The target is guanyl-specific ribonuclease Th1, a fungal enzyme that cuts RNA, and the binder is a 94-residue minibinder. Every structure and outcome described here is computed, and none comes from a binding measurement.

Target sequence: DTATCGKVFYSASAVSAASNAACNYVRAGSTAGGSTYPHVYNNYEGFRFKGLSKPFYEFPILSSGKTYTGGSPGADRVVINGQCSIAGIITHTGASGNAFVACGGT

Starting design: MLSKEEFKKLFEELVEYSKKLGEAYKNKKEEEGKEYEKKIKEILKKFEGSPFKKPVKRIIKFLKEGGHFQDLPAVFEQFKLEKEFEKLLKKLDQ

The predicted pose of the binder on its target:
Amino acid sequence: DTATCGKVFYSASAVSAASNAACNYVRAGSTAGGSTYPHVYNNYEGFRFKGLSKPFYEFPILSSGKTYTGGSPGADRVVINGQCSIAGIITHTGASGNAFVACGGT
Amino acid sequence: MLSKEEFKKLFEELVEYSKKLGEAYKNKKEEEGKEYEKKIKEILKKFEGSPFKKPVKRIIKFLKEGGHFQDLPAVFEQFKLEKEFEKLLKKLDQ
């Protein structure tokens, strides 16, 4: 329910808030502000999202604790599926290029 | 100056390279994937300042926001970019 991405800690409520926002956008067929988030995440990194079916969507989770509504997405993402189940928390922090690694506690 | 037909071909290559890039990374062929990333970047530059920039702007924004190259096929699908490009082709026939 919590996650640590690099040195950034996310409470269970922060993860829930981000995942719920992502779910609302996915179900509405829309994105946050003028951004491209949420969008489909194909999981070519091969993270284990056991028991959850595609499609997966990535959506920013912000260190400020505020729900992402557009602008800079930062490095950290919540991943949900089409049924709005939380699949994981991933980050560019500690990864090369624009690749992802799993956040700690996930 | 590139022709309408040349931009059509470049857009088709962009779609194809995006799919091949995804397959390369899925099959753990990292160097092949990075080569397709380079080809995609080169194509995107050719659209700058062209009448076809609109559907390509979404791709550029996605990448600028830290979007994952291997997710480009999903960007094409989600934002209907091929249909948007077809609309632009029809306008230029006028």
């Amino acid at each position: 329910d919590t996650a640590t991405c690099g040195k950034v800690f996310y409470s269970a409520s922060a993860v829930s808030a981000a995942s719920n926002a992502a779910c609302n956008y996915v179900r509405a067929g829309s994105t946050a502000g003028g951004s491209t988030y949420p969008h489909v995440y194909n999981n070519y990194e091969g993270f284990r999202f056991k028991g959850l079916s595609k499609p997966f969507y990535e959506f920013p989770i912000l260190s400020s604790g505020k729900t992402y509504t557009g602008g800079s997405p930062g490095a950290d993402r919540v991943v949900i599926n089409g049924q709005c189940s939380i699949a994981g928390i991933i980050t560019h922090t500690g990864a090369s290029g624009n690749a992802f690694v799993a956040c700690g506690g996930t | 100056m590139l022709s309408k037909e040349e931009f059509k071909k470049l857009f088709e290559e962009l779609v194809e390279y995006s799919k091949k890039l995804g397959e390369a990374y899925k099959n753990k062929k990292e160097e092949e994937g990075k080569e397709y990333e380079k080809k995609i970047k080169e194509i995107l530059k050719k659209f700058e300042g062209s009448p076809f920039k609109k559907p390509v702007k979404r791709i550029i924004k996605f990448l600028k926001e830290g979007g994952h190259f291997q997710d480009l096929p999903a960007v094409f699908e989600q934002f209907k970019l091929e249909k948007e490009f077809e609309k632009l082709l029809k306008k230029l026939d006028q």

The starting design lies against a site made mostly of target loops. From binder helix 3, F62 and E65 meet the target stretch from S35 to H39. In the binder loop that follows, G67 and H68 reach target N98, with H68 also contacting Y41, E45 and F100, while D71 meets target Y41 and N42. Binder Q70, in the same loop, and K26, in helix 1, rest against target Y44. Helix 4 completes the surface, placing binder A74 on target V40, Q78 on P38 and H39, and F79 on T31 and T36. Each trial makes one change to the current lead, which at first is this design.

What happens with E65->K, in binder helix 3? The design ranks worse and is set aside. The glutamate lies against target S35 and Y37 and hydrogen-bonds to the side chain and backbone of T36. With lysine, the complex cannot be placed reliably. Lysine reverses the charge and cannot accept hydrogen bonds through its side chain, which may explain the loss.

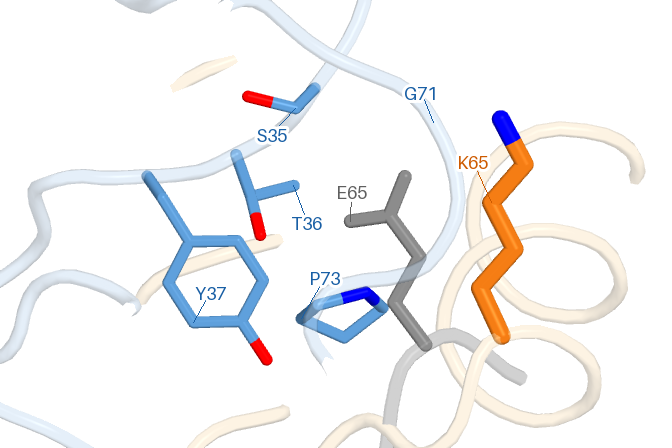
E65->K is shown near target S35, T36 and Y37, with the old side chain in gray, the new one in orange and target residues in blue. Dashes in these pictures mark polar contacts in a single prediction; the description keeps to bonds found in a majority of the models.

How does D71->F, in the binder's interface loop, fare? Predicted binding is weaker, so the aspartate stays. It touches target Y41 and hydrogen-bonds to the side chain and backbone of N42, although it also sits near the like-charged target E58. Phenylalanine removes that negative charge but offers a bulky ring with no polar groups, and its binding geometry is uncertain. The bonds to N42 may be worth more than any relief from repulsion.

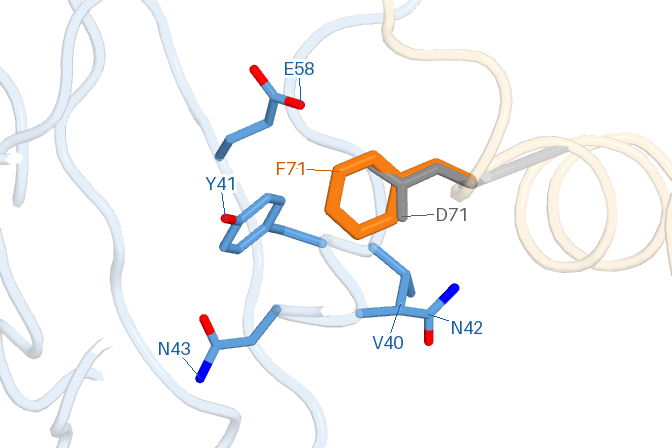
D71->F, overlaid on the earlier design's pose, is shown with target Y41, N42 and E58.

And D71->M, at the same position? This variant underperforms in silico and is dropped. Methionine is slimmer and more flexible than phenylalanine, yet it too yields no dependable arrangement on the target. Neither can reproduce the aspartate's hydrogen bonds to target N42, which suggests that this spot prefers a short polar group.

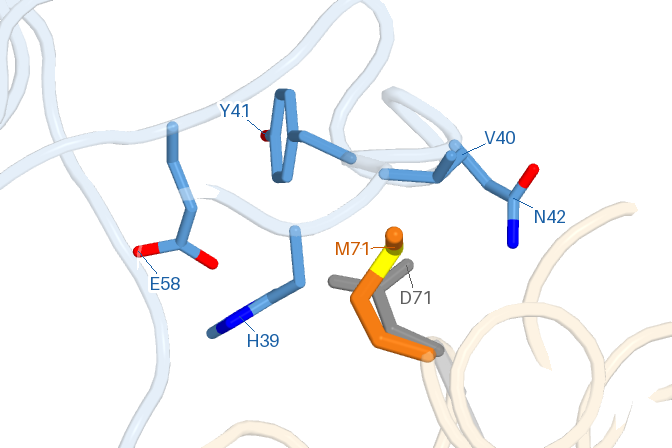
D71->M, overlaid on the earlier design's pose, is shown with target V40, Y41, N42 and E58.

What does K61->R do in binder helix 3? The ranking is essentially unchanged, and the current lead keeps its lysine. That lysine only grazes target G34 and S35, while arginine settles more firmly against G34. Exchanging one long, positive side chain for another appears to add little beside a glycine, which has only backbone to offer.

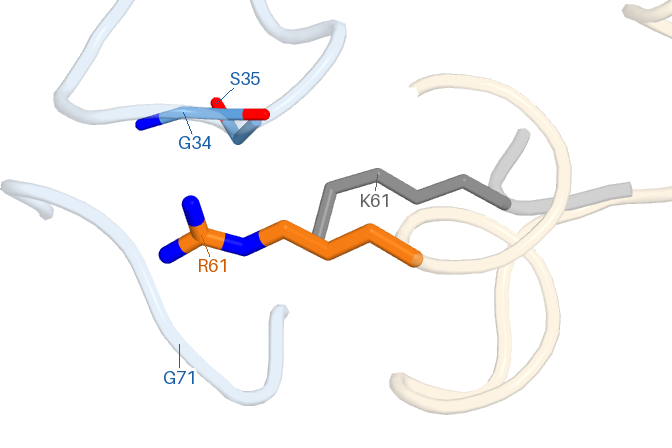
K61->R is shown beside target G34, S35 and G71.

What about K61->W? The design ranks far better and becomes the current lead. Where lysine only brushed the target, tryptophan lies across S35, T36 and Y37. Its broad, rigid ring system plausibly covers this loop in a way that a thin, charged chain cannot.

Other contacts shift too. Binder V75 now reaches target H39, while binder E65 gives up its contact with S35 and its hydrogen bonds to T36. Those bonds are evidently dispensable once the tryptophan is present.

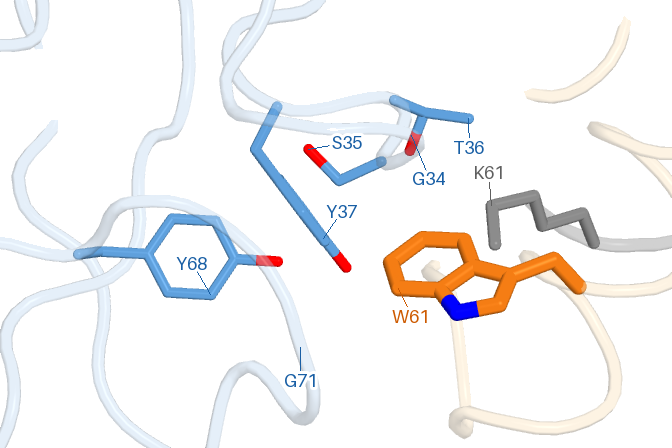
K61->W is shown with target G34, S35, T36 and Y37.

How does the binder loop respond to H68->K? The modelled interaction gets much weaker, and the histidine is retained. Its ring contacts target Y41 and F100 and hydrogen-bonds to E45. A lysine could in principle pair with that glutamate, but the variant has no trustworthy docked structure. A likely reading is that the site needs a flat ring against its aromatic residues as well as a polar partner for E45.

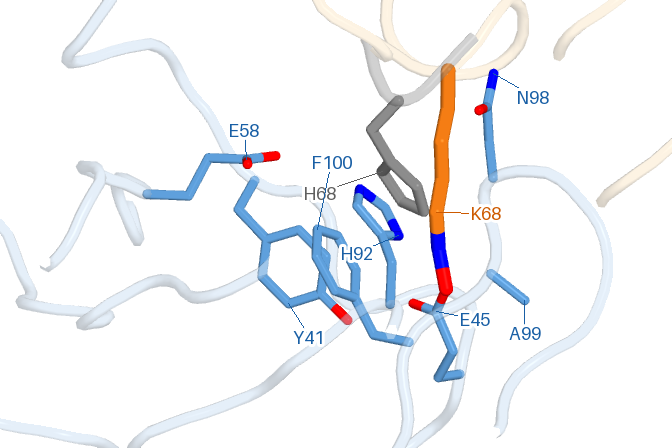
H68->K is shown among target Y41, E45, N98 and F100.

What comes of Q70->E, two residues along the loop? It is expected to hurt badly and is not kept. The glutamine rests on target Y44, whereas the glutamate variant cannot be positioned with confidence. The two side chains are nearly the same shape, so charge is the natural suspect. An acid may be unwelcome against the tyrosine ring and close to target E45.

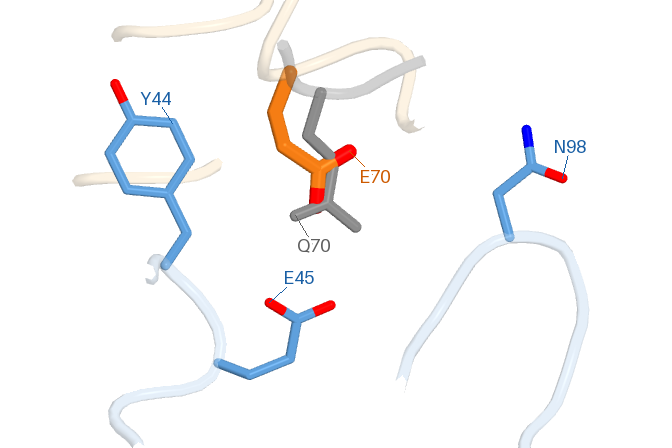
Q70->E is shown near target Y44, E45 and N98.

Where does Q78->K, in binder helix 4, leave the design? It ranks far worse, so the current lead stands. The glutamine lies against target H39 and hydrogen-bonds to the backbone of P38 and V40 on either side. With lysine, the binder's placement becomes uncertain. An amide can both donate and accept hydrogen bonds, while lysine's charged tip only donates, so it probably matches this backbone poorly.

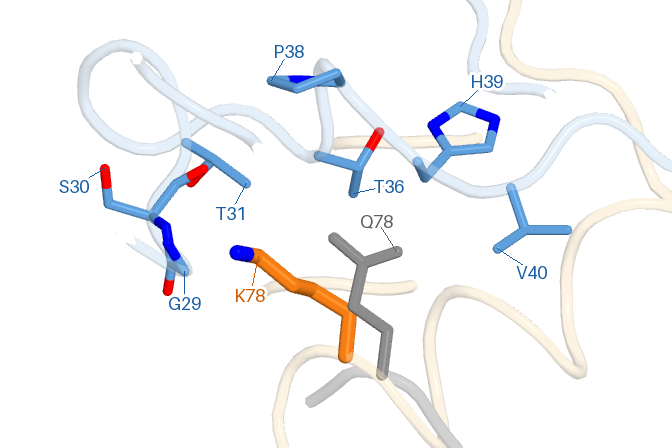
Q78->K, overlaid on the earlier design's pose, is shown with target P38, H39 and V40.

What is the effect of R58->Q, in binder helix 3? Predicted binding stays about level, and the change is not adopted. Arginine hydrogen-bonds to the backbone of target S35, while glutamine leans on T36 instead. Neither the positive charge nor that particular bond seems essential, at least when another flexible polar residue fills the position.

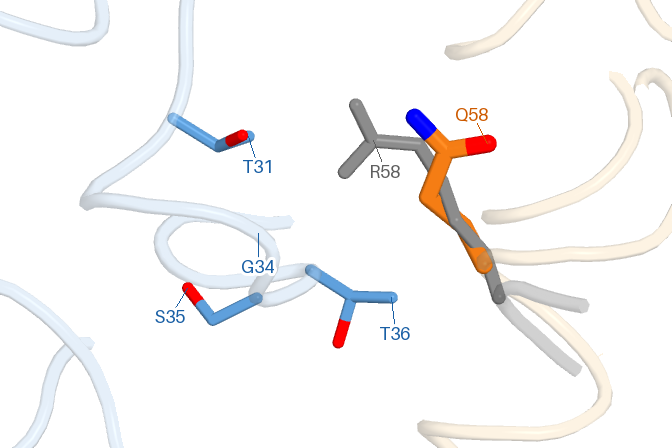
R58->Q is shown with target T31, G34, S35 and T36.

How does Q78->S turn out? Predicted binding is much weaker, and the glutamine remains, with no well-defined complex emerging for the variant. Serine is neutral and polar, but probably too short to reach the backbone of target P38 and V40 or to cover H39. Together with the lysine trial, this suggests that the position depends on both the reach and the amide group of glutamine.

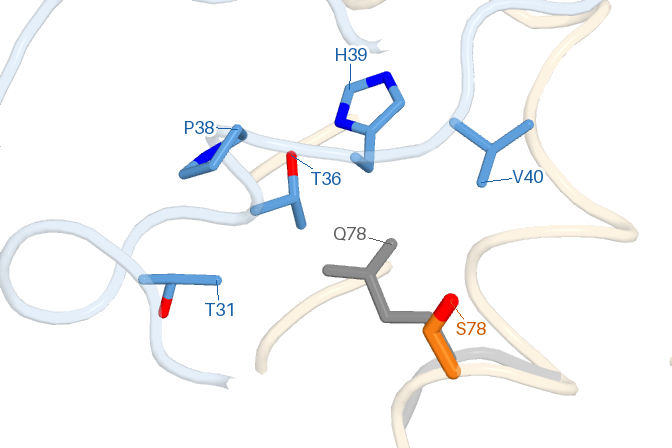
Q78->S is shown near target P38, H39 and V40.

What follows from A74->G, in binder helix 4? The variant underperforms the current lead in silico and is discarded. Alanine's methyl group touches target V40, and glycine makes no lasting contact. Nearby, binder D71 loses its hydrogen bonds to target N42. New contacts from binder R58 to target T36, F62 to Y37 and the Q70 backbone to N42 do not make up the difference. The methyl may help seat this region, and glycine also tends to loosen helices.

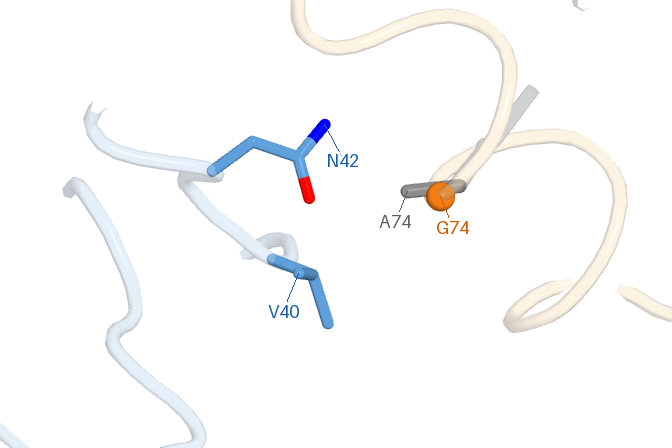
A74->G is shown beside target V40 and N42.

How does R58->F compare with the current lead? It ranks far worse and is left behind. Phenylalanine trades arginine's hydrogen bond to target S35 for contact with T36, but glutamine made the same trade harmlessly, so that alone cannot be the cause. Here binder W61 also loses contact with target Y37, while the backbone of binder Q70 gains a bond to target N42. The stiff ring may disturb the seating of the tryptophan one helical turn away.

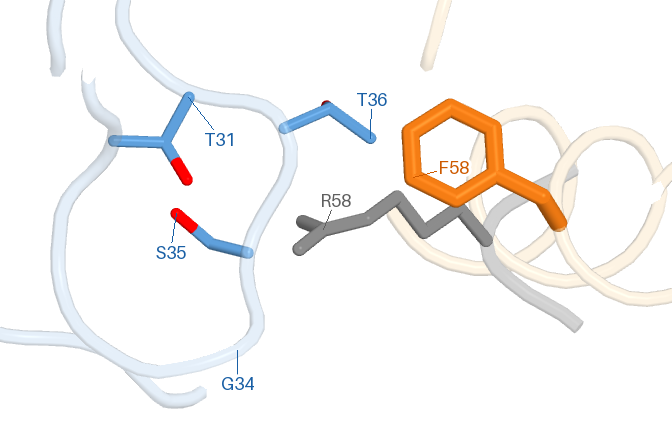
R58->F is shown with target T31, G34, S35 and T36.

What does P73->A do in binder helix 4? The change is expected to help, and it joins W61 in the current lead. Neither proline nor alanine keeps in touch with the target here, so the contacts do not explain the gain. One possibility is that alanine, which suits helices and leaves the backbone freer, lets the neighbouring interface residues settle more comfortably.

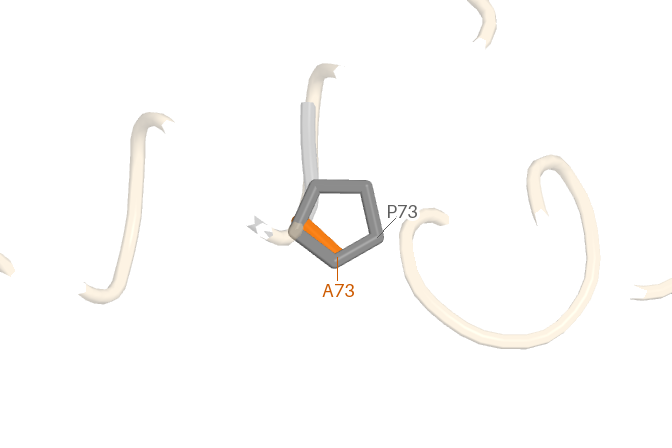
P73->A is shown on the binder, with no target residue near enough to be drawn.

What happens with V75->S, in the same helix? The modelled interaction weakens sharply, and valine is kept. Valine presses against target H39, whereas serine only skims H39 and V40. Hydrogen bonds also disappear from binder K28 to target Y44, R58 to S35 and E65 to S72, although binder D71 gains contact with target V40 and Q78 with Y57. The spread of these shifts suggests that a nonpolar side chain here steadies the whole interface.

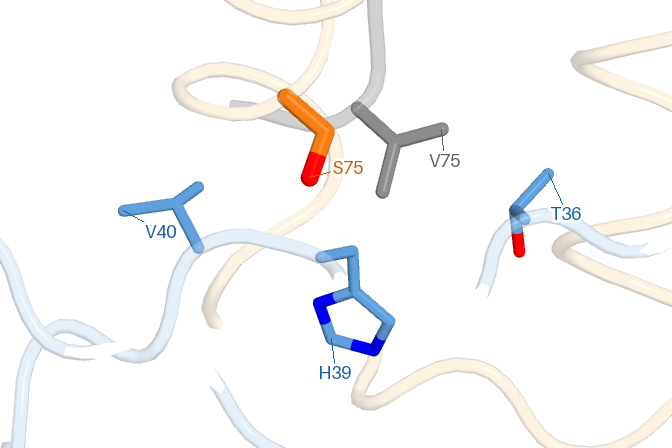
V75->S is shown near target T36, H39 and V40.

How does F62->W, in binder helix 3, fare? It outperforms the current lead in silico and takes its place. Phenylalanine contacts target T36 and H39. Tryptophan keeps those contacts, extends to Y37 and adds hydrogen bonds to T36 and Y37. A larger ring carrying a polar NH group seems well suited to this partly polar surface. Binder R58 also gains contact with target G34, and the design improves despite losing backbone bonds from binder G66 and F69 to target N98.

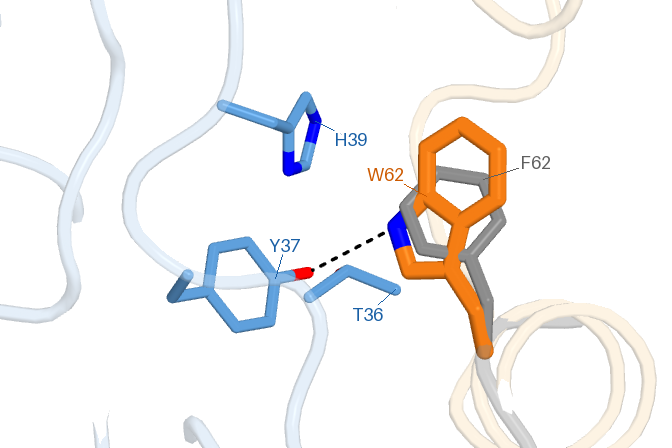
F62->W is shown with target T36, Y37 and H39.

What about W61->Y, next door? Predicted binding is weaker, so the tryptophan stays. In the current lead it touches target S35, Y37 and P73, while tyrosine holds no consistent contact. The binder loop's backbone bonds also rearrange: G67 lets go of target N98, F69 takes it up and G66 bonds to target H92. Being aromatic is apparently not enough, and the wider double ring may be needed to span these target loops.

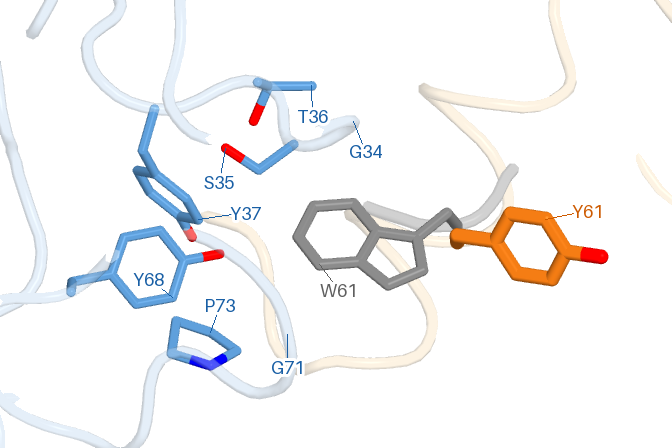
W61->Y is shown among target S35, T36, Y37 and P73.

What difference does V75->I make in binder helix 4? The design ranks about the same, and the current lead is unchanged. Isoleucine preserves valine's contact with target H39 and adds T36, while binder R58 slips away from target G34. Set beside the serine trial, this suggests that a branched nonpolar residue is what matters, with extra length tolerated but unrewarded.

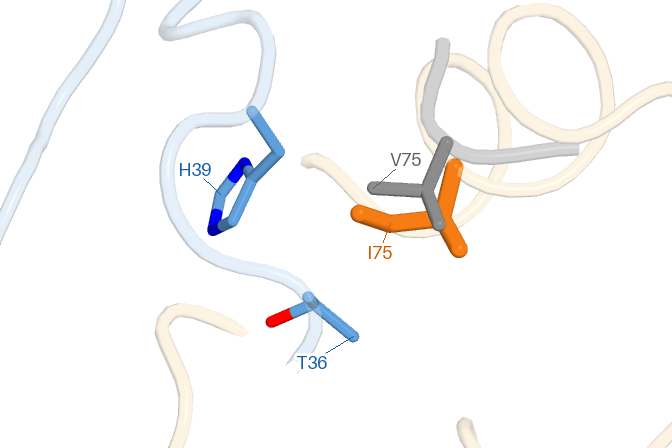
V75->I is shown beside target T36 and H39.

What is the result of H68->D, in the binder loop? It ranks far worse and is not carried forward. Aspartate still touches target F100 and finds a hydrogen bond to H92, but it loses histidine's contact with Y41 and bond to E45, and it brings a negative charge near target E58. Binder R58, W61 and G67 also lose their contacts with target G34, Y37 and N98, respectively. Since lysine fares badly too, the missing ring is a plausible common cause, with repulsion an added burden here.

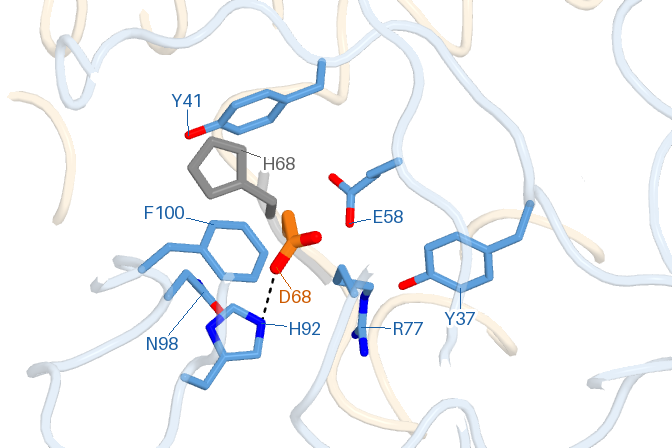
H68->D is shown among target Y41, E58, H92 and F100.

The best design overall is K61->W + F62->W + P73->A. It ranks far better than the starting design, and its interface is predicted with confidence.

Final design: MLSKEEFKKLFEELVEYSKKLGEAYKNKKEEEGKEYEKKIKEILKKFEGSPFKKPVKRIIWWLKEGGHFQDLAAVFEQFKLEKEFEKLLKKLDQ

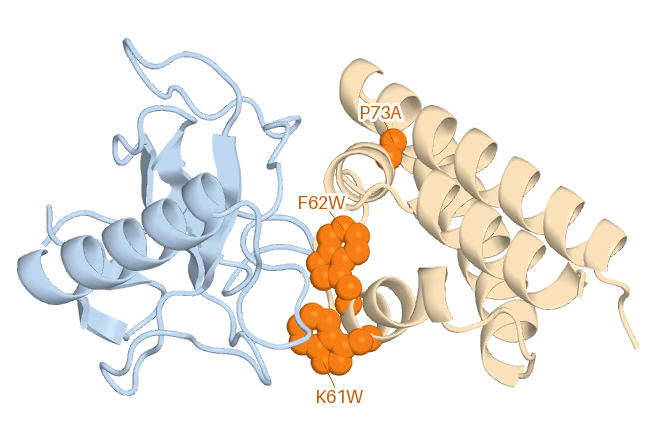
The whole final complex is shown with the target in pale blue, the binder in pale orange and the side chains that differ from the start as orange spheres.

So what does this target want from a binder? The predictions favor broad aromatic cover over the target stretch from S35 to H39, supplied by tryptophans at binder positions 61 and 62. In the binder loop, they favor histidine at 68 against target Y41, F100 and E45, neutral glutamine at 70 on Y44, and aspartate at 71 bonded to N42. Helix 4 does best with alanine at 73, a methyl at 74 against target V40, valine or isoleucine at 75 against H39, and glutamine at 78 to meet the backbone of P38 and V40. Binder position 58 accepts arginine or glutamine, and glutamate is preferred to lysine at 65, though that was tested only in the starting design.

The predictions argue against lysine or aspartate at binder position 68, an acid at 70, large nonpolar residues at 71, and lysine at 78. They also disfavor trimming 74, 75 or 78 to glycine or serine. Aromatic rings need careful placement, since phenylalanine at 58 and tyrosine in place of tryptophan at 61 are both expected to weaken binding.